The starting design is an antibody Fv directed at single-stranded DNA-binding protein 1 from Clostridium, with VH lying mainly across the target's strands and VL beside a neighbouring helix.

Target sequence: MNKILLIGRMTKNPSIKQIETTGNNRCNFTIAVNRRVRNTNGENEADFIPVTVWGKTAENVARYMKKGYLVGVSGRLQVRTYQDVDGNRKYITEVVGEEVQFLETKKEAV

Starting design: VH: EVQLQQSGPELVKPGASVKMSCKASGYTKTLLVIHWVKQKPGQGLEWIGYIVLAAGITKYNEKFKGKATLTSDKSSSTAYMELSSLTSEDSAVYYCARINFSSYWGQGTLVTVSA VL: DIVMTQSPATLSVTPGDRVSLSCRASQSIGGFLHWYRQKSHESPRLLIKYASESVSGIPSRFSGSGSGSDFTLSINSVEPEDVGVYYCQNLVGLPYTFGSGTKLEIK

The predicted pose of the binder on its target:
Amino acid sequence: MNKILLIGRMTKNPSIKQIETTGNNRCNFTIAVNRRVRNTNGENEADFIPVTVWGKTAENVARYMKKGYLVGVSGRLQVRTYQDVDGNRKYITEVVGEEVQFLETKKEAV
Amino acid sequence: EVQLQQSGPELVKPGASVKMSCKASGYTKTLLVIHWVKQKPGQGLEWIGYIVLAAGITKYNEKFKGKATLTSDKSSSTAYMELSSLTSEDSAVYYCARINFSSYWGQGTLVTVSA
Amino acid sequence: DIVMTQSPATLSVTPGDRVSLSCRASQSIGGFLHWYRQKSHESPRLLIKYASESVSGIPSRFSGSGSGSDFTLSINSVEPEDVGVYYCQNLVGLPYTFGSGTKLEIK
């Protein structure tokens, strides 16, 4: 089983691109997910998690979601490999969103 | 396609509590967010709150804090709402719904508080 | 709270009429508004999402317009099955308030 569930706030307006070879839409965005504990300075920390979505989900995210919105993401982890300029194998772990749900608009600025 | 099945009607006494359910079925690869809505007889719709089933995260309309408690059982895809300290003002149909990009409403649960 | 004001409260029409229902938000909500119809003894049904986007399975005679604080649901040729109460819903801030509704009835 490969499943991930995230709730967090959009850090920027999402970006969408249409893939020329397939015509499929891809949308990339990052969500800030608060950690449960404060750091040694008494501040809440967040994980900034990049998410990629495709197709109709990409269209919906790009159309309706904006910086600061609280969203829910369900999807899977995907690991890609590539070689760097020195020939070393590198791994990239990515979240591929299967569904994204709007939960609330941005909070009043602090 | 998600379907929402709500528990049956409740007849309860003032001062008591009632707990109703909303079971999601038909579509399983999702982060389910269930909204709850009140409708008194012959009146409009009033948003109560939502719950994110998998995480148990809740948000409430301030008007319903202390009156409604939202919980979930993620293993059964079921959301629950408990109403406490019932009065005649709580007599209503209560809907569960998924609202954002698609909209699916349960059939409603009638709660009648009889004096 | 964002107050959603609907008008008229009741609208009596003849089948085939073009009608417009108004919804006004007490502050700007952009395009974050849903329209619903509730028939007697039924759950509400989504007609228009995000102010103007069509919903699968909803007749094309229903359309929505507006942005910011002033929104309109249009029915370009009312049918007898359109009888019911129409609600708008704010999707911007907590609480996600509904309007008071417009009752549509056939003369």
């Amino acid at each position: 089983m490969n499943k991930i569930l995230l709730i967090g706030r959009m850090t920027k307006n999402p970006s969408i691109k249409q893939i020329e070879t397939t015509g499929n839409n891809r949308c990339n965005f990052t969500i800030a997910v608060n950690r449960r504990v404060r750091n040694t300075n008494g501040e809440n920390e967040a994980d900034f998690i990049p998410v990629t979505v495709w197709g109709k989900t990409a269209e919906n995210v790009a159309r309706y979601m904006k910086k600061g919105y609280l969203v829910g993401v369900s999807g899977r982890l995907q690991v890609r490999t590539y070689q760097d300029v020195d020939g070393n194998r590198k791994y990239i772990t990515e979240v591929v969103g299967e569904e994204v749900q709007f939960l609330e608009t941005k909070k009043e600025a602090v | 396609e998600v379907q929402l099945q709500q528990s049956g009607p409740e007849l309860v006494k003032p001062g008591a509590s009632v707990k109703m359910s909303c079971k999601a079925s038909g579509y399983t690869k999702t982060l389910l967010v269930i909204h709850w809505v009140k409708q008194k007889p012959g009146q409009g719709l009033e948003w109560i709150g939502y719950i994110v089933l998998a995480a148990g995260i809740t948000k409430y309309n301030e008007k319903f804090k202390g009156k409604a408690t939202l919980t979930s059982d993620k293993s059964s895809s079921t959301a629950y709402m408990e109403l406490s300290s019932l009065t005649s003002e709580d007599s209503a149909v209560y809907y569960c719904a998924r609202i954002n990009f698609s909209s699916y409403w349960g059939q409603g649960t009638l709660v009648t508080v009889s004096a | 709270d964002i107050v959603m004001t609907q008008s008229p409260a009741t609208l009596s029409v003849t089948p085939g009429d073009r009608v417009s229902l108004s919804c006004r938000a007490s502050q700007s909500i952009g395009g974050f508004l849903h329209w619903y119809r509730q028939k007697s003894h039924e759950s509400p049904r989504l007609l228009i999402k995000y102010a103007s986007e069509s919903v699968s399975g909803i007749p094309s005679r229903f359309s929505g317009s507006g942005s910011g604080s002033d929104f309109t649901l249009s029915i370009n040729s009312v049918e007898p099955e359109d009888v019911g109460v129409y609600y708008c819903q704010n999707l911007v801030g907590l609480p996600y308030t509904f309007g008071s509704g417009t009752k549509l009835e056939i003369k």

Every structure and binding outcome here comes from computation rather than experiment. Numbering is sequential along each chain; binder residues carry a VH or VL label, and unlabelled residues belong to the target.

VH Leu31 rests on target Leu5 and Gly72, while VH Val33, VH Val52 and VH Ile57 together cover Ile7 and Leu103. VH Phe101, VL Phe32 and VL Tyr50 gather around Tyr64 on the helix. Salt bridges join VH Lys59 to Glu104, VH Arg98 to Glu99 and VL Glu53 to Arg63. Each design is built on and compared with the parent sequence, the best one so far.

## Design 1

Against the target, VH Lys29→Gly + VH Asn100→Gln + VH Ser102→Asp + VL Gly93→Ser is predicted to perform better than the starting design, and becomes the parent sequence. VH Gln100 still lies against Phe102 but loses the hydrogen bond to its backbone. The gain may come from rearrangement of CDR-H1: VH Tyr27 and the VH Thr30 backbone now hydrogen-bond to Glu99, and VH Thr30 also bonds to Ser74. The VH Arg98 salt bridge and a VH Leu31 backbone bond to Gln101 are lost.

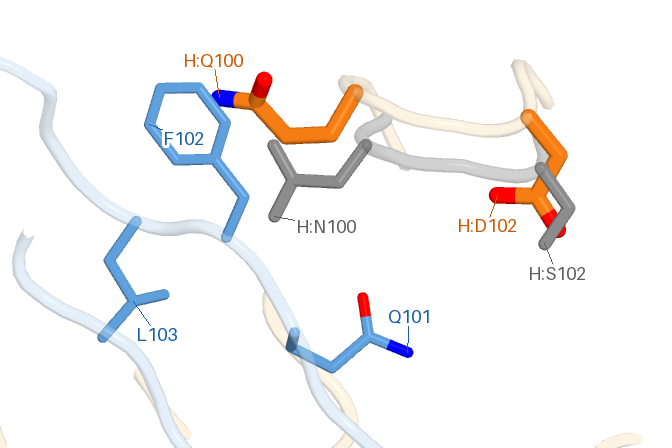
VH Asn100→Gln + VH Ser102→Asp, with old side chains gray, new ones orange, and target Gln101, Phe102 and Leu103 blue. These views use one predicted model apiece and draw its polar contacts as dashes; the description keeps to bonds found in a majority of the models.

## Design 2

With VH Ile57→Leu + VL Phe32→Tyr + VL Glu53→Val, binding is expected to stay level, so the parent sequence stands. VL Tyr32 adds hydrogen bonds to Tyr69 and the Tyr64 backbone, but VL Val53 cannot keep glutamate's salt bridge to Arg63 or hydrogen bond to Tyr64. These changes plausibly cancel. VH Leu57 still covers Ile7.

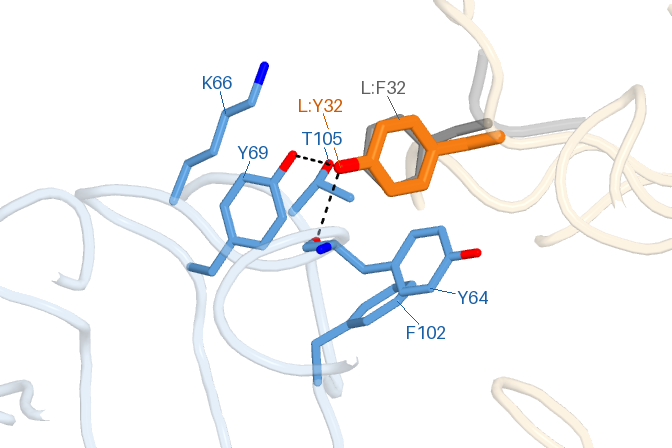
VL Phe32→Tyr beside target Tyr64, Tyr69 and Thr105.

## Design 3

VH Leu31→Val is classified by prediction as strongly affinity-reducing and is discarded. The leucine spans Leu5, Gly72, Val73, Glu99 and Gln101, whereas the variant cannot be placed reliably on the target. Valine is probably too short to fill the space over Gly72, which has no side chain.

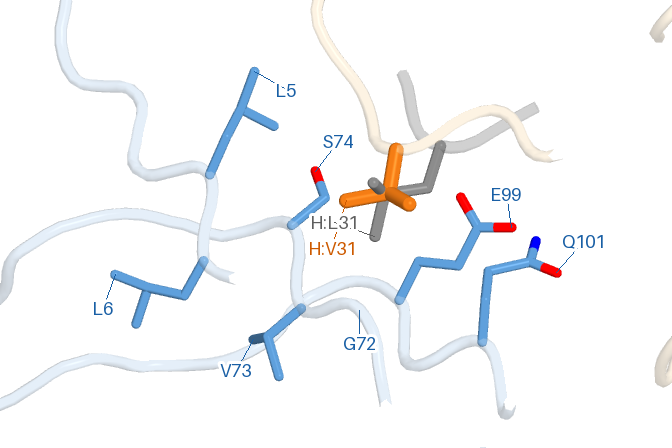
VH Leu31→Val among target Leu5, Gly72 and Gln101.

## Design 4

Checked in silico, VH Leu31→Ile + VH Ile57→Val + VL Ser93→Thr + VL Tyr96→Phe looks like an even trade and is not kept. VH Ile31 preserves leucine's contacts and also reaches Ser74, suggesting that size matters more than branching here. VL Phe96 lacks the hydroxyl that bonded to the Leu103 backbone, with no net cost evident in this combination.

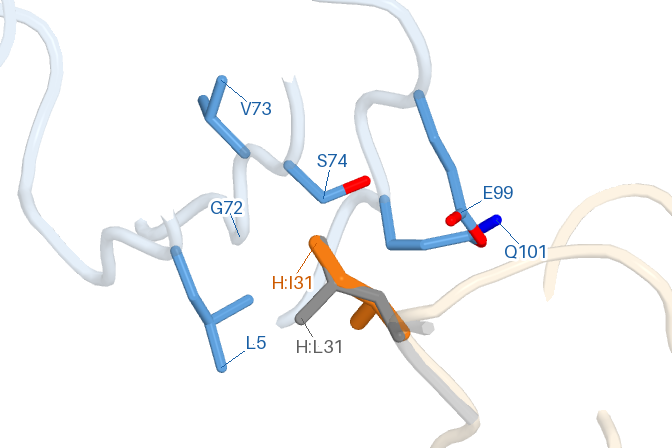
VH Leu31→Ile among target Leu5, Gly72 and Ser74.

## Design 5

With VH Thr30→Pro + VH Phe101→Asn + VL Phe32→Asn + VL Tyr50→Phe, the modelled interaction suffers greatly, and the design is dropped. No dependable binding geometry emerges, so only the old contacts offer clues. Proline removes the hydroxyl that bonded to Ser74, and the asparagines remove aromatic rings from Tyr64, Met65, Tyr69 and Phe102. Any of these losses could contribute.

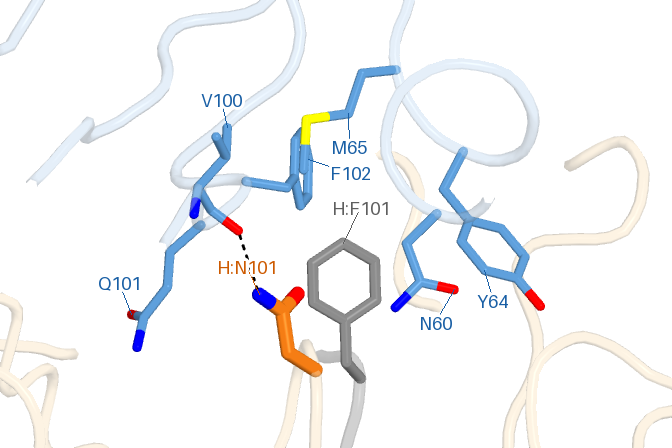
VH Phe101→Asn near target Tyr64, Met65 and Phe102.

## Design 6

VH Ile57→Tyr is predicted to perform better than the parent sequence and is carried forward. This CDR-H2 position keeps its contact with Ile7 and now extends to Leu70. The replacement acts alone, and its benefit probably comes from the larger ring burying more hydrophobic strand surface.

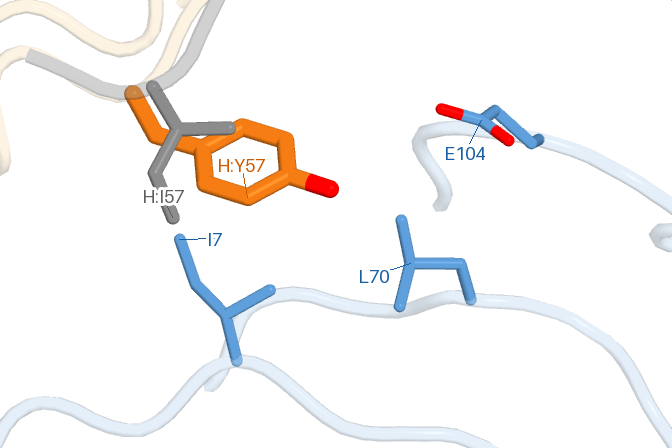
VH Ile57→Tyr with target Ile7, Leu70 and Glu104.

## Design 7

Once VH Leu31→Glu + VH Val33→Ala + VH Ala54→Val + VH Tyr57→Lys is introduced, binding is expected to fall sharply, and the parent sequence is retained. The complex has no reliable model. Charged groups replace the side chains covering Leu5, Gly72, Ile7 and Leu70, while alanine shortens the one against Gln101 and Leu103. Lost packing and the cost of burying charge are likely causes.

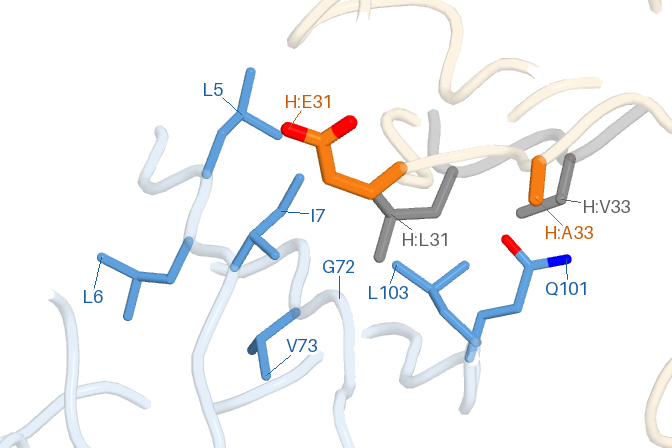
VH Leu31→Glu + VH Val33→Ala near target Leu5, Gly72 and Leu103.

## Design 8

VH Val33→Ser + VH Tyr50→Ala + VL Glu53→Gln + VL Tyr96→Glu is computed to be strongly affinity-reducing and is set aside. VH Ser33, VH Ala50 and VL Glu96 all lose their predecessors' hold on Leu103. VL Gln53 still bonds to Tyr64 but has no charge to pair with Arg63. VH Tyr57 and VH Lys59 pick up contacts with Leu103, apparently too little to compensate.

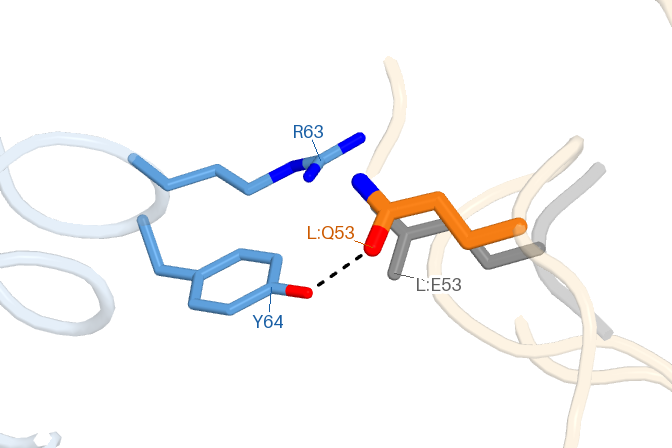
VL Glu53→Gln beside target Arg63 and Tyr64.

## Design 9

In silico, VH Gly29→Tyr + VH Leu31→Ile + VL Tyr50→Arg + VL Glu53→Lys looks no better or worse, leaving the parent sequence unchanged. VH Ile31 keeps most of the strand packing, but the basic VL residues give up the contacts with Tyr64 and Arg63. VH Ala55 gains contact with Leu5, though the contacts do not fully explain why the losses are tolerated.

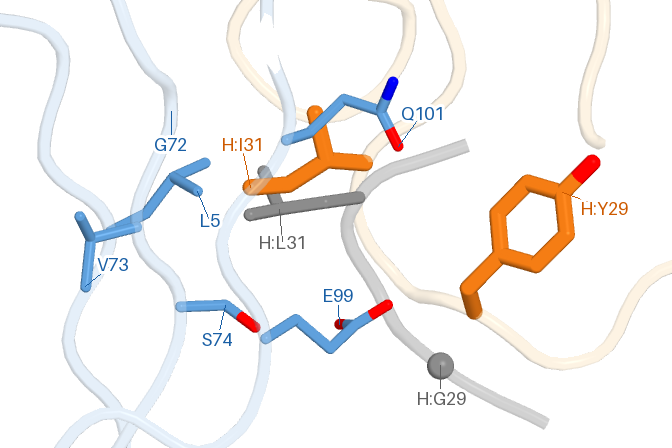
VH Leu31→Ile + VH Gly29→Tyr near target Leu5, Gly72 and Glu99.

## Design 10

With VH Phe101→Tyr + VL Val92→Tyr + VL Tyr96→Met, the predicted interaction benefits, giving a new parent sequence. In CDR-H3, VH Tyr101 stays against Tyr64 and Met65, reaches Asn60 and hydrogen-bonds to the Val100 backbone. VL Tyr92 maintains the contacts with Thr105, while VL Met96 loses the bond to Leu103. The added hydrogen bond and a regained salt bridge from VH Lys59 to Glu104 may outweigh that loss.

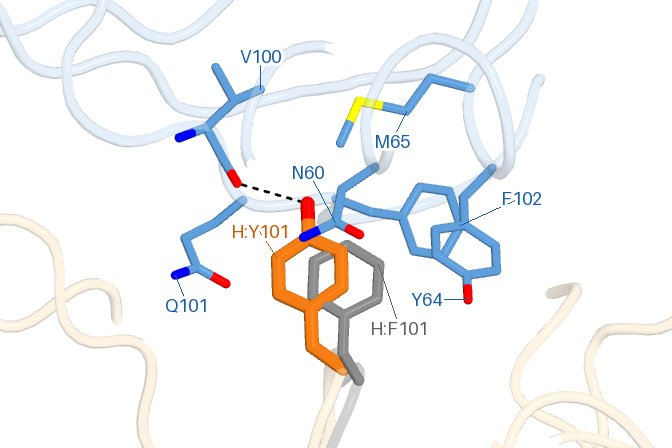
VH Phe101→Tyr with target Asn60, Tyr64, Met65 and Val100.

## Design 11

VH Leu31→Ile + VH Tyr50→Glu + VH Tyr101→Val is predicted to perform worse than the parent sequence and is dropped. VH Glu50 loses the hydrogen bond to Glu104 and most contact with Leu103. VH Val101 only grazes Asn60 and cannot bond to Val100. Since VH Ile31 is tolerated in earlier combinations, the missing tyrosines are the likelier cause.

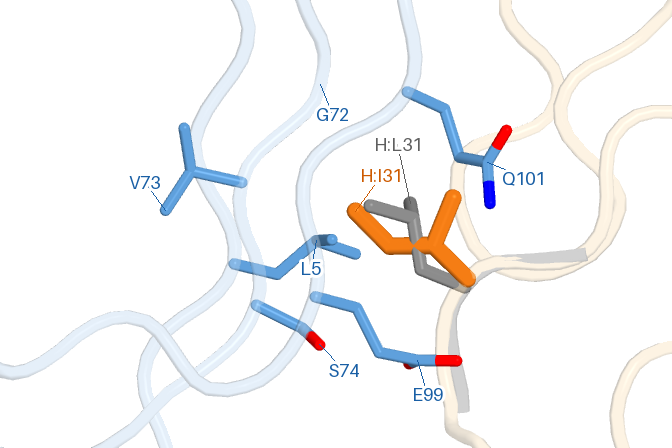
VH Leu31→Ile with target Gly72, Val73 and Gln101.

## Design 12

Once VL Gly30→Glu + VL Gly31→Phe + VL Phe32→Tyr + VL Met96→Trp is introduced, binding is expected to increase, and this becomes the parent sequence. Where the CDR-L1 glycines made no lasting contact, VL Glu30 pairs with Lys66 and VL Phe31 lies against Tyr64. VL Tyr32 bonds to Tyr69 and the Tyr64 backbone as in Design 2, now with VL Glu53 intact. VL Trp96 only brushes the target, so the CDR-L1 replacements together probably supply the gain.

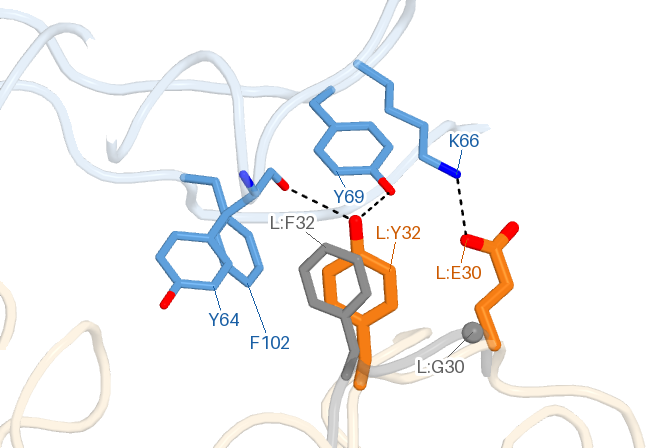
VL Phe32→Tyr + VL Gly30→Glu beside target Tyr64, Lys66 and Tyr69.

## Design 13

VH Gly29→Phe + VH Tyr50→Leu + VH Tyr101→His + VL Tyr92→Leu is classified by prediction as affinity-neutral and is not adopted. VH His101 reproduces tyrosine's packing and its bond to Val100, suggesting that another polar ring can serve. VH Leu50 loses the Glu104 bond, perhaps offset by VH Phe29 settling against Glu99.

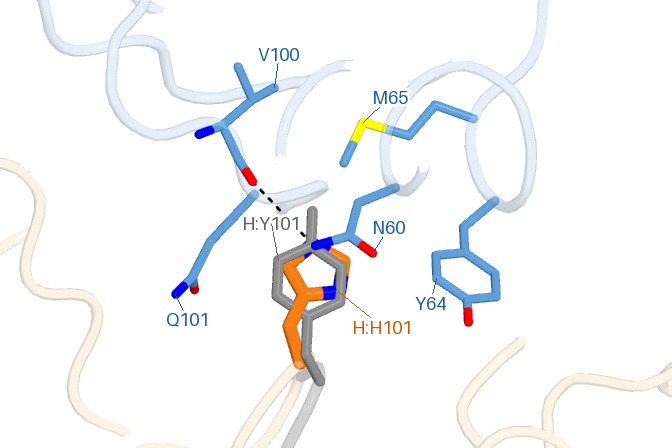
VH Tyr101→His with target Asn60, Tyr64 and Val100.

## Design 14

Checked in silico, VH Tyr27→Ser + VH Ala54→Pro + VL Tyr92→His + VL Ser93→Leu looks like a draw, and the parent sequence stays. VH Ser27 loses the Glu99 bond, and VL His92 keeps only its backbone bond to Thr105. New packing by VH Pro54 on Leu5 and VL Leu93 on Lys106 may restore the balance.

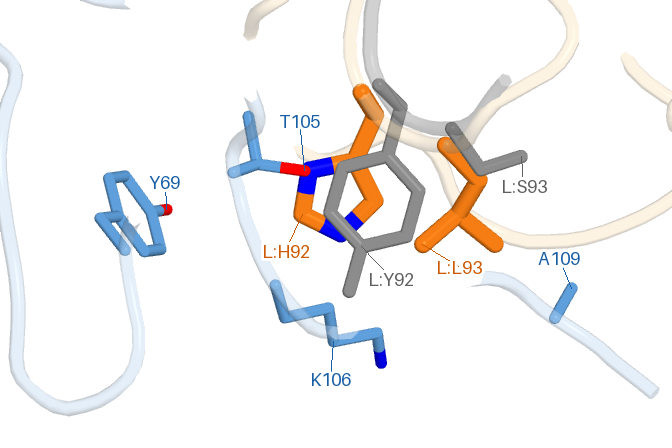
VL Tyr92→His + VL Ser93→Leu near target Thr105 and Lys106.

## Design 15

With VH Ala55→Leu + VH Ser103→Ala + VL Ser52→Thr, the modelled interaction is essentially unaffected, and the replacements are not kept. VH Leu55 covers Leu5 and Ile7, but VH Val52 loses Ile7, so packing seems merely redistributed. The other replaced positions make no stable contact before or after.

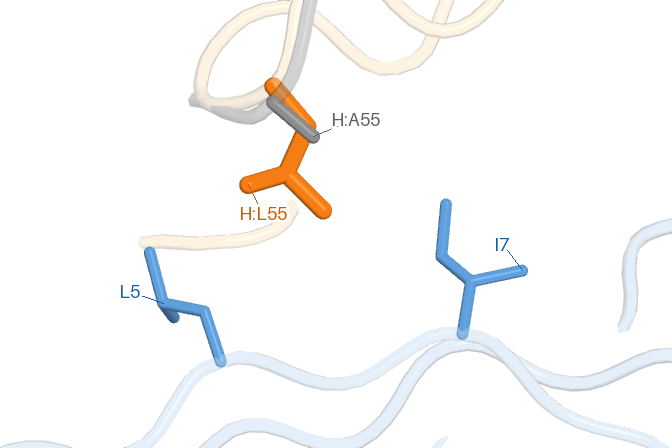
VH Ala55→Leu beside target Leu5 and Ile7.

## Design 16

Against the target, VH Gly29→Asp + VL Tyr50→His + VL Tyr92→Gly + VL Leu94→Phe is predicted to perform worse and is discarded. VH Asp29 puts a negative charge near Glu99, which loses its bond from VH Tyr27. VL His50 bonds to Tyr64 but leaves Phe102, and VL Gly92 largely releases Thr105. Repulsion and lost packing probably outweigh the new contact between VL Phe94 and Leu103.

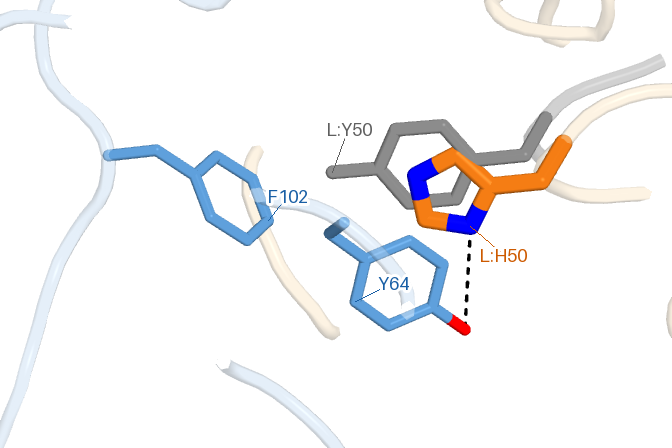
VL Tyr50→His with target Tyr64 and Phe102.

## The resulting interface

The best overall is Design 12, which also carries the replacements of Designs 1, 6 and 10: VH: EVQLQQSGPELVKPGASVKMSCKASGYTGTLLVIHWVKQKPGQGLEWIGYIVLAAGYTKYNEKFKGKATLTSDKSSSTAYMELSSLTSEDSAVYYCARIQYDSYWGQGTLVTVSA VL: DIVMTQSPATLSVTPGDRVSLSCRASQSIEFYLHWYRQKSHESPRLLIKYASESVSGIPSRFSGSGSGSDFTLSINSVEPEDVGVYYCQNLYSLPWTFGSGTKLEIK

It is predicted to bind far better than the starting design, although confidence in its modelled interface is only moderate.

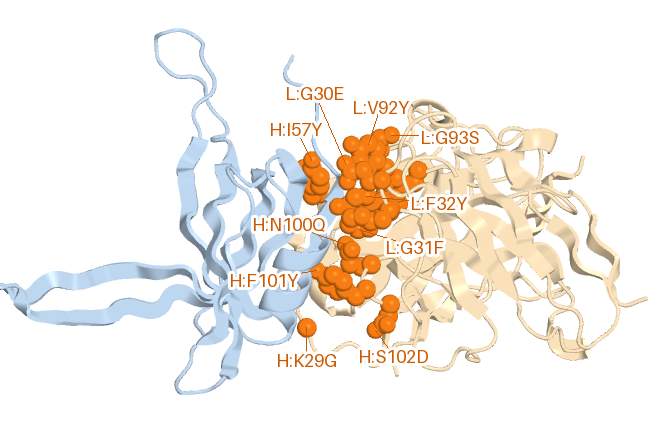
The final complex, with the target pale blue, the binder pale orange and side chains that differ from the start as orange spheres.

On the target's strands, the predictions favor a leucine-sized hydrophobic side chain at VH 31 over Gly72, and tyrosine at VH 57 across Ile7 and Leu70. These preferences have the support of single replacements; the rest are inferred from combinations. VH Val33, VH Tyr50 and VH Val52 cover Leu103, while CDR-H1 hydrogen-bonds to Glu99.

Around the helix, the predictions favor rings that both pack and hydrogen-bond: tyrosine or histidine at VH 101 and tyrosine at VL 32, with VL Phe31 and VL Tyr50 against Tyr64. Glutamates at VL 30 and VL 53 complement Lys66 and Arg63, though the latter pairing is sometimes dispensable. VL 92 holds Thr105 through its backbone and accepts varied side chains.

The clearest replacement to avoid is valine at VH 31. The predictions also disfavor combinations that put charge on the hydrophobic strand surface, strip the packing around Leu103, remove the ring at VH 101, or bring an acid near Glu99 while reducing VL 92 to glycine.